The target is tRNA 2-thiouridine synthesizing protein A from an unclassified Promicromonospora.

Target sequence, possibly one domain of the protein: MSDTLVDARGLRCPLPVIRLATAAKGLPAGAELTVLSTDPAAKLDVPAWCRMRGHEHVGTREHHAEAGDGAWEGRDGWAVTVRLN

Starting nanobody, numbered sequentially along the chain: QVQLVETGGGLVQAGGSLRLSCVASGGFDSIDKIGWFRQAPGKERDFVAGIDLTSDKTYYQDSVKGRFTISRDNAKNTVYLQMNSLKPEDTAVYYCKARSPDPVYPWVSSWVWGRGTLVTVSS

In silico complex, binder last:
């Protein structure tokens, strides 16, 4: 099972939602996307976008960058998962 | 869609060796990173080793450096984890994970996990 990841870490409102909306255009109903953000506004803005568009907010969690040499890691942040309708 | 299957797990005595294989199907050419993670009972998945397929650069968690080696065989669409000098603390389910970047938007990617293979190291 694969998940689409939209990396918006380091960006401020409204850019995380803009990136999410851009990625969503090419995906069918039922697809799940996860947005990574460092701006805490995304925790509220992404669910609001889901309500406006009729999508489902699946959940929000803290995102901890994978440990190791750093080449596999971005930054810590928030991970907000949606499902398109 | 990329699918990953791990093989090579099993029971081995401390000090022994195992080689794990991660076979990718349905799009190996689109993958730019493959890595190994492990999950011990009651713990979260933890990074073990990774390879960047575009540069051949390899990455290791400190606790496995010098004991584990990640490698690849492009002809077989396979990434290997050679595990030497195994310790009971290495007991875990080992998963491979692959990243496929979107061809149009570089901030978009697909990530896929394998089903896992159990490694048990007895003392």
């Amino acid at each position: 099972m694969s998940d689409t990841l939209v990396d918006a870490r380091g960006l401020r409102c409204p850019l995380p939602v803009i990136r999410l909306a851009t990625a969503a255009k090419g995906l069918p109903a039922g697809a799940e996307l996860t947005v990574l953000s460092t701006d805490p506004a995304a925790k509220l803005d992404v669910p609001a976008w889901c309500r406006m568009r009729g999508h489902e907010h699946v959940g929000t969690r803290e995102h901890h960058a994978e440990a190791g040499d750093g080449a596999w890691e971005g930054r810590d942040g928030w991970a907000v998962t949606v499902r398109l309708n | 869609q990329v699918q990953l299957v791990e093989t090579g797990g099993g029971l081995v005595q401390a000090g022994g060796s195992l080689r794990l294989s991660c076979v990718a199907s349905g799009g190996f050419d689109s993958i730019d990173k493959i890595g190994w993670f492990r999950q011990a009972p009651g713990k979260e998945r933890d990074f073990v080793a990774g390879i960047d397929l575009t540069s051949d650069k390899t990455y290791y968690q400190d606790s496995v450096k010098g004991r584990f080696t990640i490698s690849r065989d492009n002809a077989k669409n396979t990434v290997y984890l050679q595990m030497n000098s195994l310790k009971p603390e290495d007991t875990a389910v080992y998963y491979c994970k692959a990243r496929s970047p979107d061809p149009v938007y570089p901030w978009v990617s697909s990530w896929v996990w394998g089903r896992g293979t159990l490694v048990t190291v007895s003392s």

Every structure here, and every verdict on whether binding rises, falls or holds, comes from computation rather than measurement.

## Trial 1: Positions 105 and 107

We begin in the binder's CDR3 with p.Tyr105Thr and p.Trp107Glu, and the variant is far less likely to bind, by the model. In the parent sequence, Tyr105 rests against the target's Thr22. Trp107 lies against the target's Val6, Asp7 and Arg19, and makes a backbone hydrogen bond with Asp7. The variant cannot be placed reliably, perhaps because two broad aromatic surfaces vanish and a negative charge arrives near Asp7.

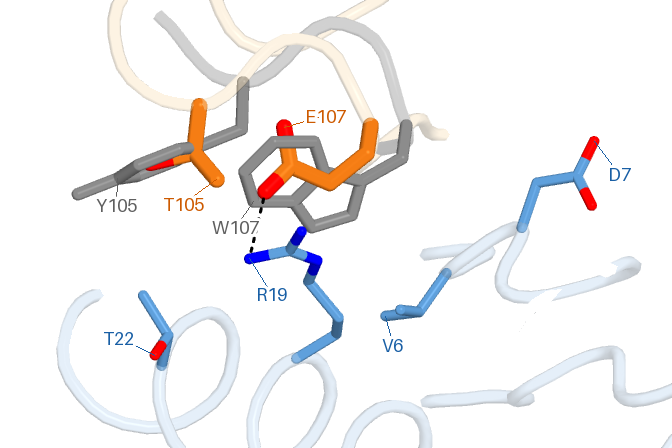
p.Trp107Glu and p.Tyr105Thr beside target Val6, Asp7, Arg19 and Thr22, with old side chains gray, new ones orange and target residues blue. These views use one predicted model apiece and draw its polar contacts as dashes; the discussion ignores those that don't recur across predictions.

## Trial 2: Position 111

The CDR3 substitution p.Trp111Gln is predicted to leave binding about unchanged. Glutamine gives up the tryptophan's contacts with target Leu5 and Trp72 but keeps the backbone hydrogen bond to Asp3. The large ring appears dispensable here, and we keep the parent sequence.

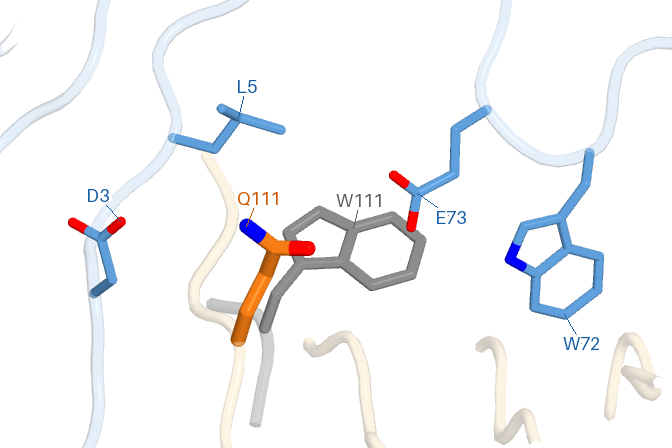
p.Trp111Gln with target Asp3, Leu5, Trp72 and Glu73.

## Trial 3: Positions 59, 110 and 112

Combining p.Tyr59Asn in CDR2 with p.Ser110Pro and p.Val112Leu in CDR3 is predicted to impair binding severely. Originally, Tyr59 leans on target Trp72, Ser110 grazes Asp3 and Thr4, and Val112 meets Ser2. No trustworthy complex emerges for the variant. Proline could distort the stretch of CDR3 that pairs with the target's first strand, although any of the three might be responsible.

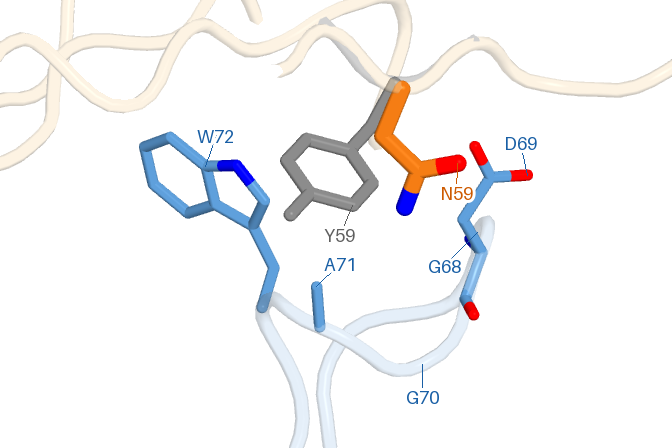
p.Tyr59Asn, overlaid on the parent's pose, near target residues Gly68 to Trp72.

## Trial 4: Position 105

On its own, p.Tyr105Ser is inferior by the score. Tyrosine reaches Thr22 on the target's helix, whereas serine finds no lasting contact. Because this substitution stands alone, we can say the tyrosine contributes, probably through the reach and surface of its ring.

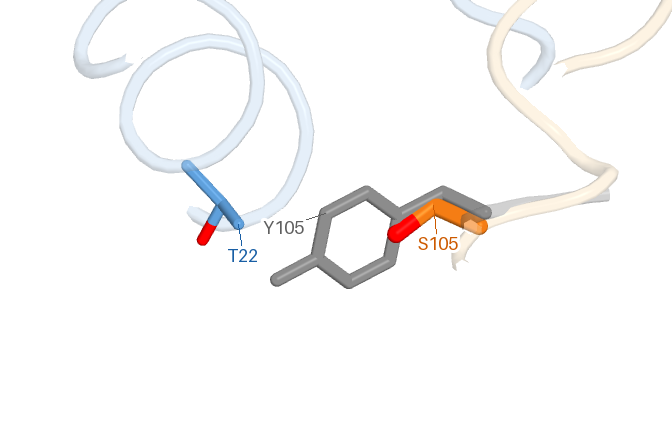
p.Tyr105Ser opposite target Thr22.

## Trial 5: Positions 59 and 108

With p.Tyr59Leu in CDR2 and p.Val108Met in CDR3, the nanobody is less likely to bind, by the model. Leu59 still touches target Trp72. Met108 settles against target Thr4 and Ala23, which valine only brushed. The contacts do not explain the decline.

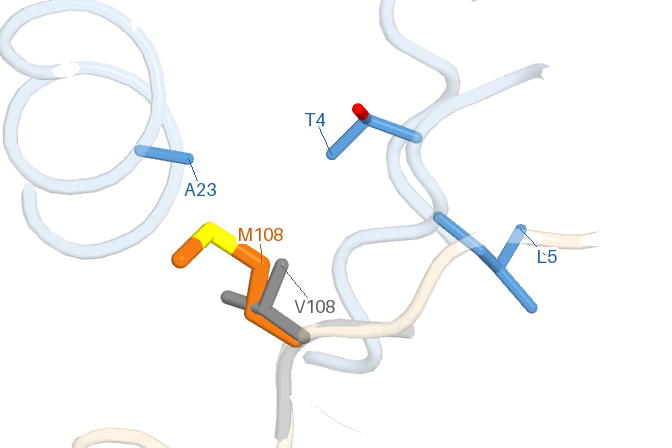
p.Val108Met among target Thr4, Leu5 and Ala23.

## Trial 6: Positions 51 and 109

Next come p.Ile51Gln in CDR2 and p.Ser109Leu in CDR3, which together are predicted to impair binding. Position 51 remains at the fringe of target Trp72, and Leu109 keeps serine's backbone hydrogen bond with Leu5. With the interface so little changed, one possibility is that polar glutamine fits the nanobody's own fold poorly.

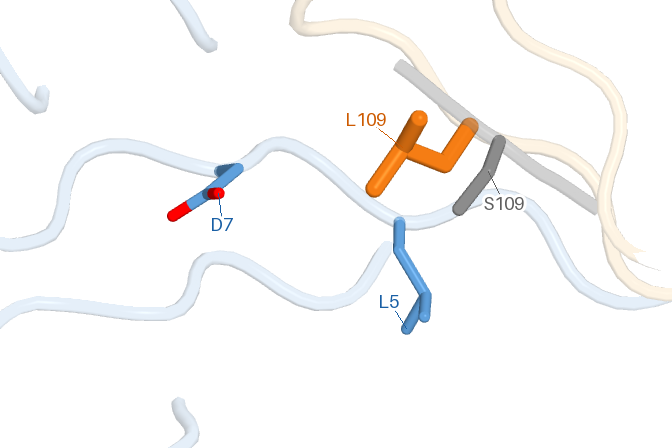
p.Ser109Leu alongside target Leu5 and Asp7.

## Trial 7: Positions 105 and 109

The pairing of p.Tyr105Leu with p.Ser109Leu is inferior to the parent sequence by the score. Leu105 still reaches target Thr22, and Leu109 adds side-chain contact with Leu5 to its backbone bond. Leucine may be an incomplete substitute for the ring at 105, but the two effects cannot be separated.

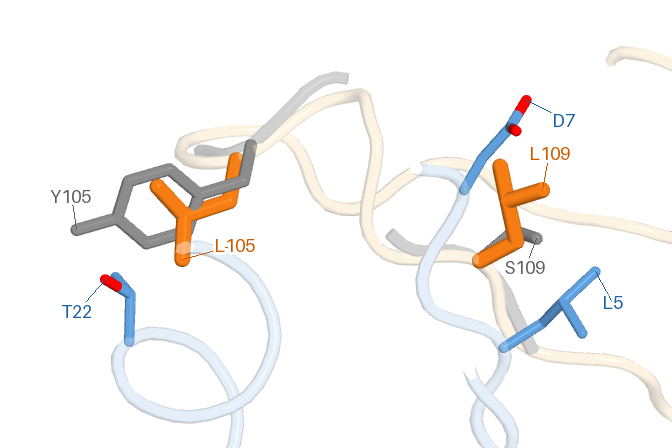
p.Ser109Leu and p.Tyr105Leu with target Leu5, Asp7 and Thr22.

## Trial 8: Position 109

After p.Ser109Glu, the nanobody is about as likely to bind as before, by the model. The backbone bond to target Leu5 survives, while the new carboxylate sits near the like charge of target Asp7. A flexible side chain may be able to ease that repulsion. The parent sequence stays.

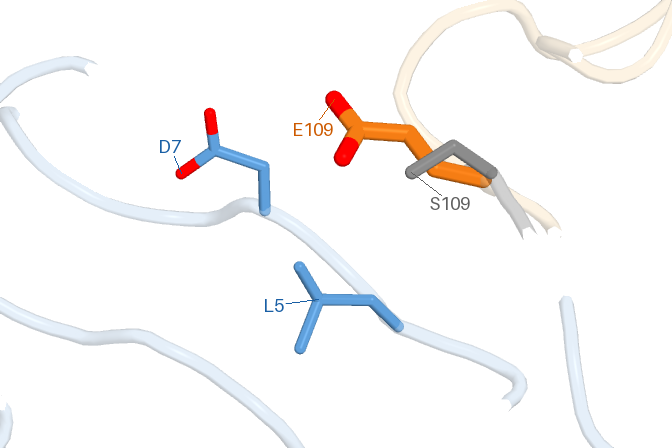
p.Ser109Glu near target Leu5 and Asp7.

## Trial 9: Positions 51, 59 and 108

The conservative set p.Ile51Leu, p.Tyr59Phe and p.Val108Ile is level with the parent sequence by the score. Leu51 only skims target Trp72, as isoleucine did, and Phe59 preserves the ring contact with it. Ile108 gains a firmer touch on target Ala23. In this pose the hydroxyl of Tyr59 seems unnecessary, and none of these substitutions is retained.

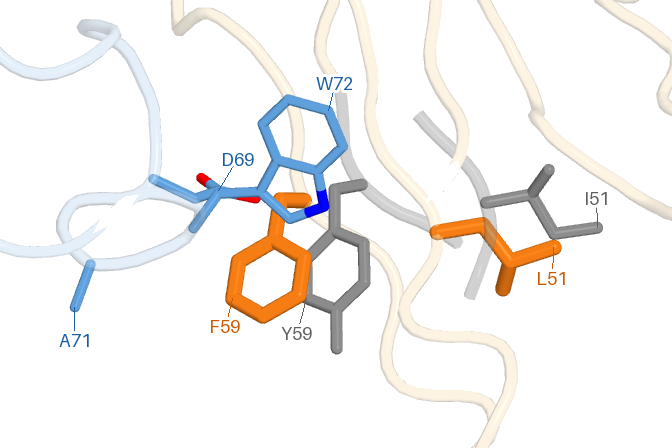
p.Tyr59Phe and p.Ile51Leu near target Asp69, Ala71 and Trp72.

## Trial 10: Position 50

In CDR2, p.Gly50Lys is predicted to improve binding. Glycine hardly reached target Trp72, but lysine forms a salt bridge with Glu66 and a hydrogen bond to the backbone of Ala67. A long, positive side chain plausibly suits this acidic target loop.

The pose shifts as well. The binder's Lys33, Phe37 and Phe47 release Trp72, while its Tyr59 comes to lie against target Ala67 and Gly68. This variant becomes the parent sequence.

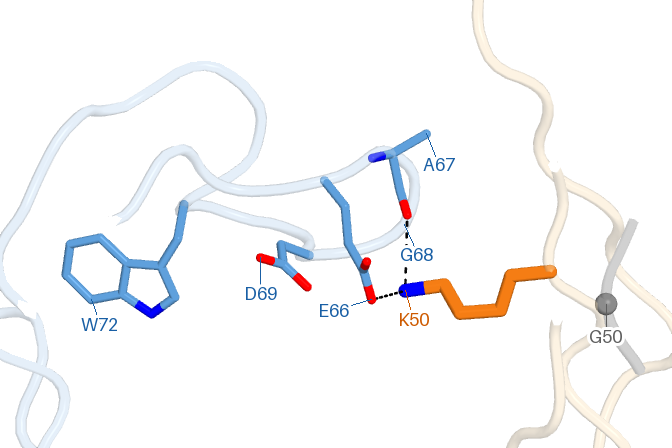
p.Gly50Lys with target residues Glu66 to Asp69 and Trp72.

## Trial 11: Positions 50 and 108

Introducing p.Lys50His and p.Val108Tyr makes the nanobody much less likely to bind, by the model. Its position on the target becomes uncertain. Histidine is shorter than lysine and mostly uncharged, so it probably cannot sustain the links to target Glu66 and Ala67. Tyrosine may also crowd the space by target Thr4, Leu5 and Ala23, which valine touches lightly.

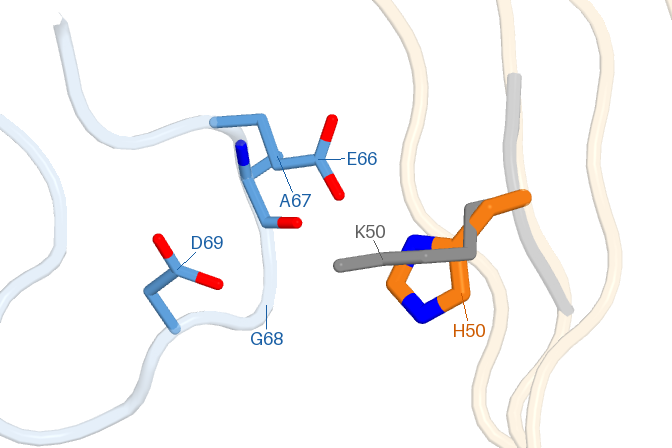
p.Lys50His, overlaid on the parent's pose, beside target residues Glu66 to Asp69.

## Trial 12: Positions 107 and 109

A variant carrying p.Trp107Phe and p.Ser109Ile is far inferior by the score. In the parent sequence, Trp107 now spans target Val6, Arg19 and Thr22. Phenylalanine trades Val6 for Asp7, Ile109 adds contact with Leu5, and both keep their backbone bonds.

The pose moves, however. Binder Lys33 regains target Trp72 and Val108 meets Ala23, but Lys50 loses its bonds to Glu66 and Ala67, and Tyr59 leaves Ala67. Changes in CDR3 may therefore carry a cost over at CDR2.

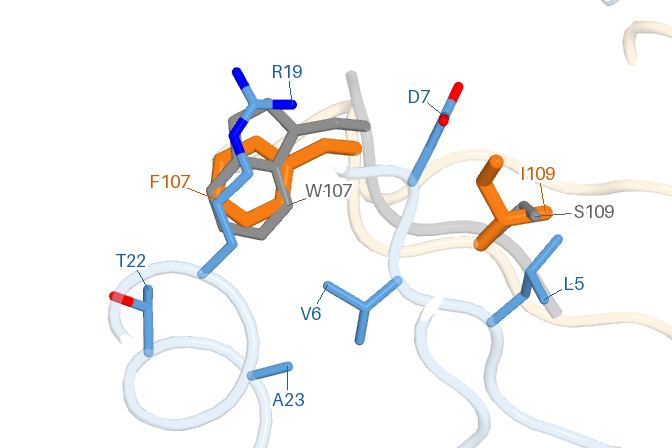
p.Trp107Phe and p.Ser109Ile with target Leu5, Val6, Asp7, Arg19, Thr22 and Ala23.

## Trial 13: Positions 109 and 111

Together, p.Ser109Tyr and p.Trp111Gln are superior by the score. Both positions keep their backbone bonds to the target strand. Tyr109 adds packing against Leu5, while Gln111 keeps touching Leu5 and gains contact and a further hydrogen bond with Asp3. Binder Lys50 also settles against target Gly68.

A ring beside a leucine and an amide beside an aspartate make chemical sense. Gln111 alone was neutral in an earlier background, so the credit stays with the pair, and both enter the parent sequence.

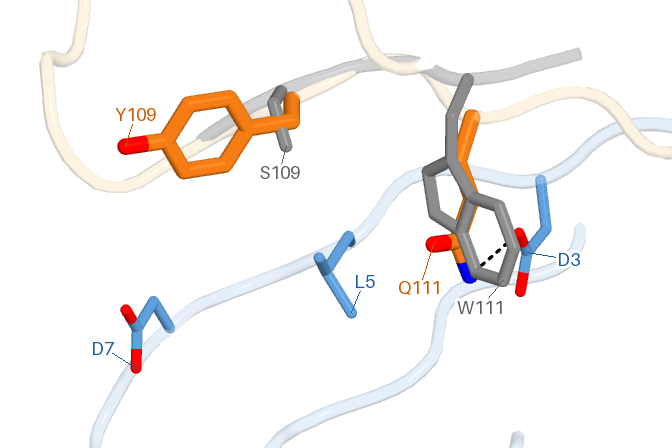
p.Trp111Gln and p.Ser109Tyr along target Asp3, Leu5 and Asp7.

## Trial 14: Positions 105, 107 and 109

The substitutions p.Tyr105His, p.Trp107Gln and p.Tyr109Leu are predicted to impair binding greatly. No dependable arrangement of the complex is found. The original rings cover target Leu5, Val6, Arg19 and Thr22, and their smaller replacements probably cannot bury the same surface across strand and helix.

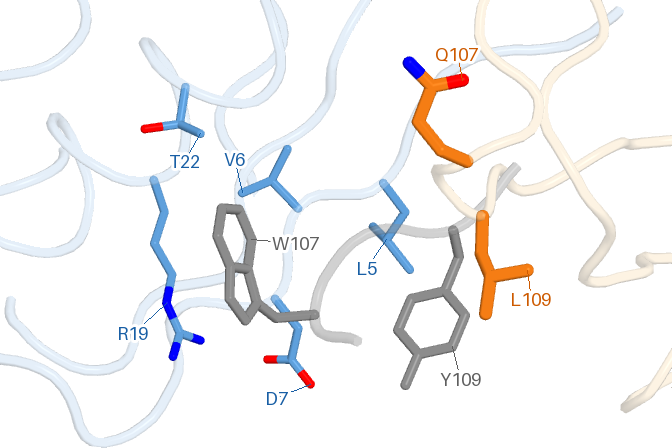
p.Trp107Gln and p.Tyr109Leu, overlaid on the parent's pose, with target Leu5, Val6, Asp7, Arg19 and Thr22.

## Trial 15: Positions 50 and 110

With p.Lys50Tyr and p.Ser110Glu, the design is less likely to bind, by the model. In the parent sequence, Lys50 forms salt bridges with both Glu66 and Asp69 of the target. Tyrosine turns instead to Trp72, lying against it and bonding to its backbone, while Glu110 gains a hydrogen bond to Thr4. Binder Tyr59 loses Ala67 and Gly68, and Gln111 loses its packing against Asp3. The new contacts apparently fail to replace the hold on the acidic loop.

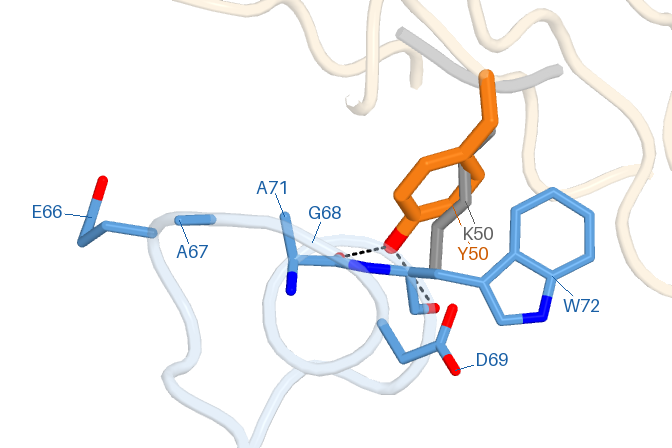
p.Lys50Tyr with target residues Glu66 to Asp69, Ala71 and Trp72.

## Trial 16: Positions 59 and 108

Here p.Tyr59Phe and p.Val108Ile give a variant that is inferior by the score. Phe59 no longer holds target Ala67 and Gly68. Ile108 gains Ala23, but Gln111 draws back from Asp3. Both substitutions belonged to a neutral set in trial 9, when position 59 faced Trp72. What a position tolerates seems to depend on the pose.

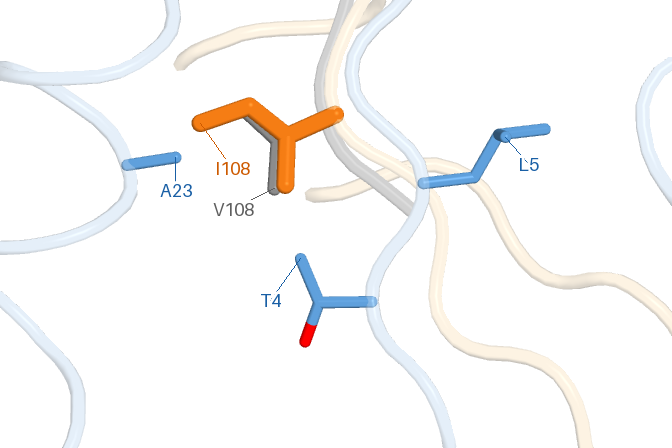
p.Val108Ile beside target Thr4, Leu5 and Ala23.

## Trial 17: Positions 50 and 54

In CDR2, p.Lys50Gly with p.Thr54Ser is predicted to impair binding. Glycine abandons the salt bridges and the other links to the target loop, leaving only a faint touch on Trp72. The pose shifts, binder Tyr59 loses Gly68, and Gln111 loses its packing against Asp3. Position 54 has no stable target contact either way, so the missing lysine is the likelier cause.

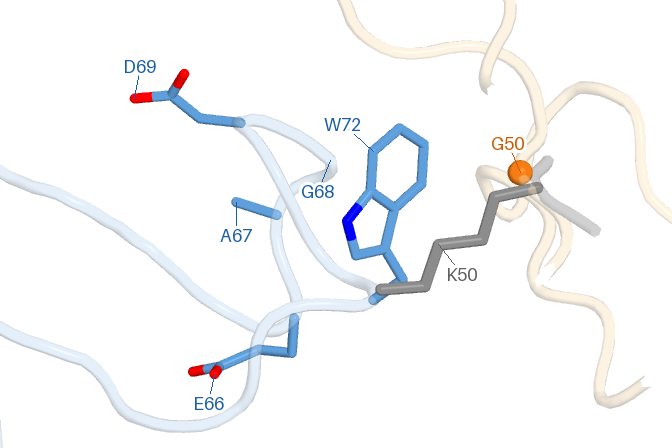
p.Lys50Gly with target residues Glu66 to Asp69 and Trp72.

## Trial 18: Positions 107 and 109

By the model, p.Trp107Asp plus p.Tyr109Asp leaves the nanobody far less likely to bind. The prediction settles on no convincing pose. Short, charged side chains replace the rings that covered target Leu5, Val6, Arg19 and Thr22, beside a strand already carrying Asp3 and Asp7. Glutamate alone was tolerated at 109, so the loss of aromatic surface may matter more than charge at that position.

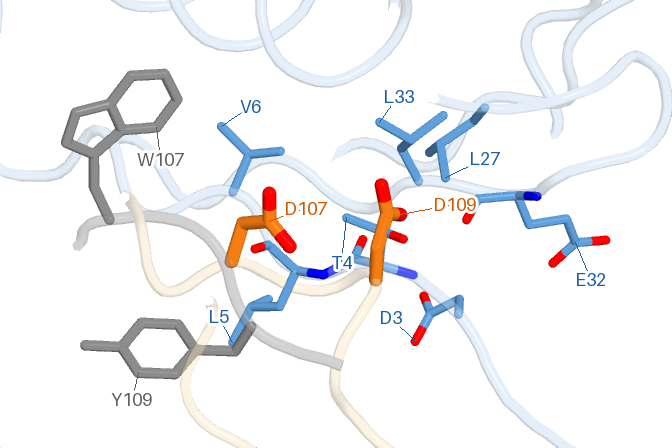
p.Trp107Asp and p.Tyr109Asp, overlaid on the parent's pose, with target residues Asp3 to Val6, Leu27, Glu32 and Leu33.

## Trial 19: Positions 55, 100 and 110

The combination of p.Ser55Thr in CDR2 with p.Ser100Val and p.Ser110Ile in CDR3 is predicted to improve binding. Positions 55 and 100 have no persistent target contact before or after, and Ile110 merely brushes Ser2 and Asp3. Binder Phe37 and Lys97 actually lose their interactions with target Glu66, and Lys50 loses its salt bridge with Asp69.

These contacts do not account for the gain. All three new side chains are beta-branched and might steady the binder's backbone, but that is conjecture. All three are carried forward.

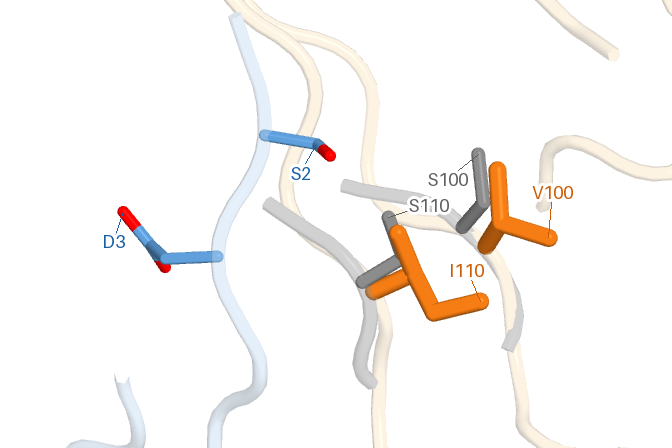
p.Ser110Ile and p.Ser100Val with target Ser2 and Asp3.

## What this target wants

The best design overall carries p.Gly50Lys, p.Ser55Thr, p.Ser100Val, p.Ser109Tyr, p.Ser110Ile and p.Trp111Gln. It is far superior to the starting nanobody by the score, and its interface is predicted with confidence.

Final sequence: QVQLVETGGGLVQAGGSLRLSCVASGGFDSIDKIGWFRQAPGKERDFVAKIDLTTDKTYYQDSVKGRFTISRDNAKNTVYLQMNSLKPEDTAVYYCKARVPDPVYPWVYIQVWGRGTLVTVSS

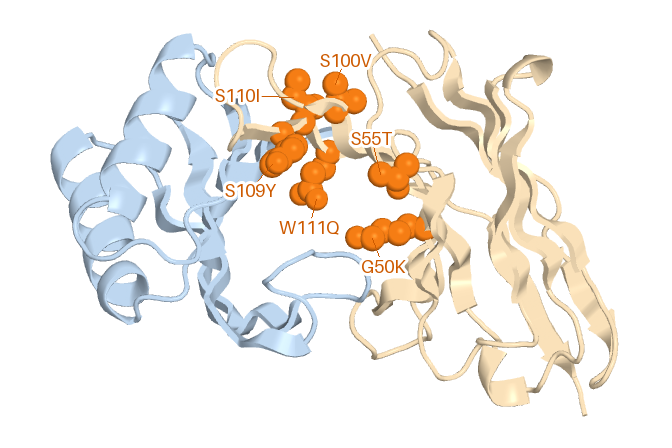
The whole final complex, with the target pale blue, the binder pale orange and side chains that differ from the start as orange spheres.

The predictions favor a binder that pairs its backbone with the target's first strand. Binder Trp107, Tyr109, Gln111 and framework Trp113 bond to target Asp7, Leu5, Asp3 and Met1, respectively. On that support, they favor large aromatics: Tyr105 against Thr22, and Trp107 across Val6, Arg19 and Thr22. Tyr109 over Leu5 is favored in combination with Gln111, whose amide suits Asp3.

At the target's acidic loop, the predictions favor a long, positive side chain at binder position 50, where lysine engages Glu66, Ala67 and Gly68. Around it, binder Tyr59 lies against Ala67 and Gly68, Phe47 meets Glu66, and Lys33 bonds to the backbone of Gly68. Contact with target Trp72 appears expendable.

The predictions argue against shrinking Tyr105, replacing Trp107 or giving up Lys50. Proline at 110 and bulkier residues at 108 also deserve caution. Much of this evidence comes from combined substitutions, and the clearest single-position results are the preferences for tyrosine over serine at 105 and for lysine over glycine at 50.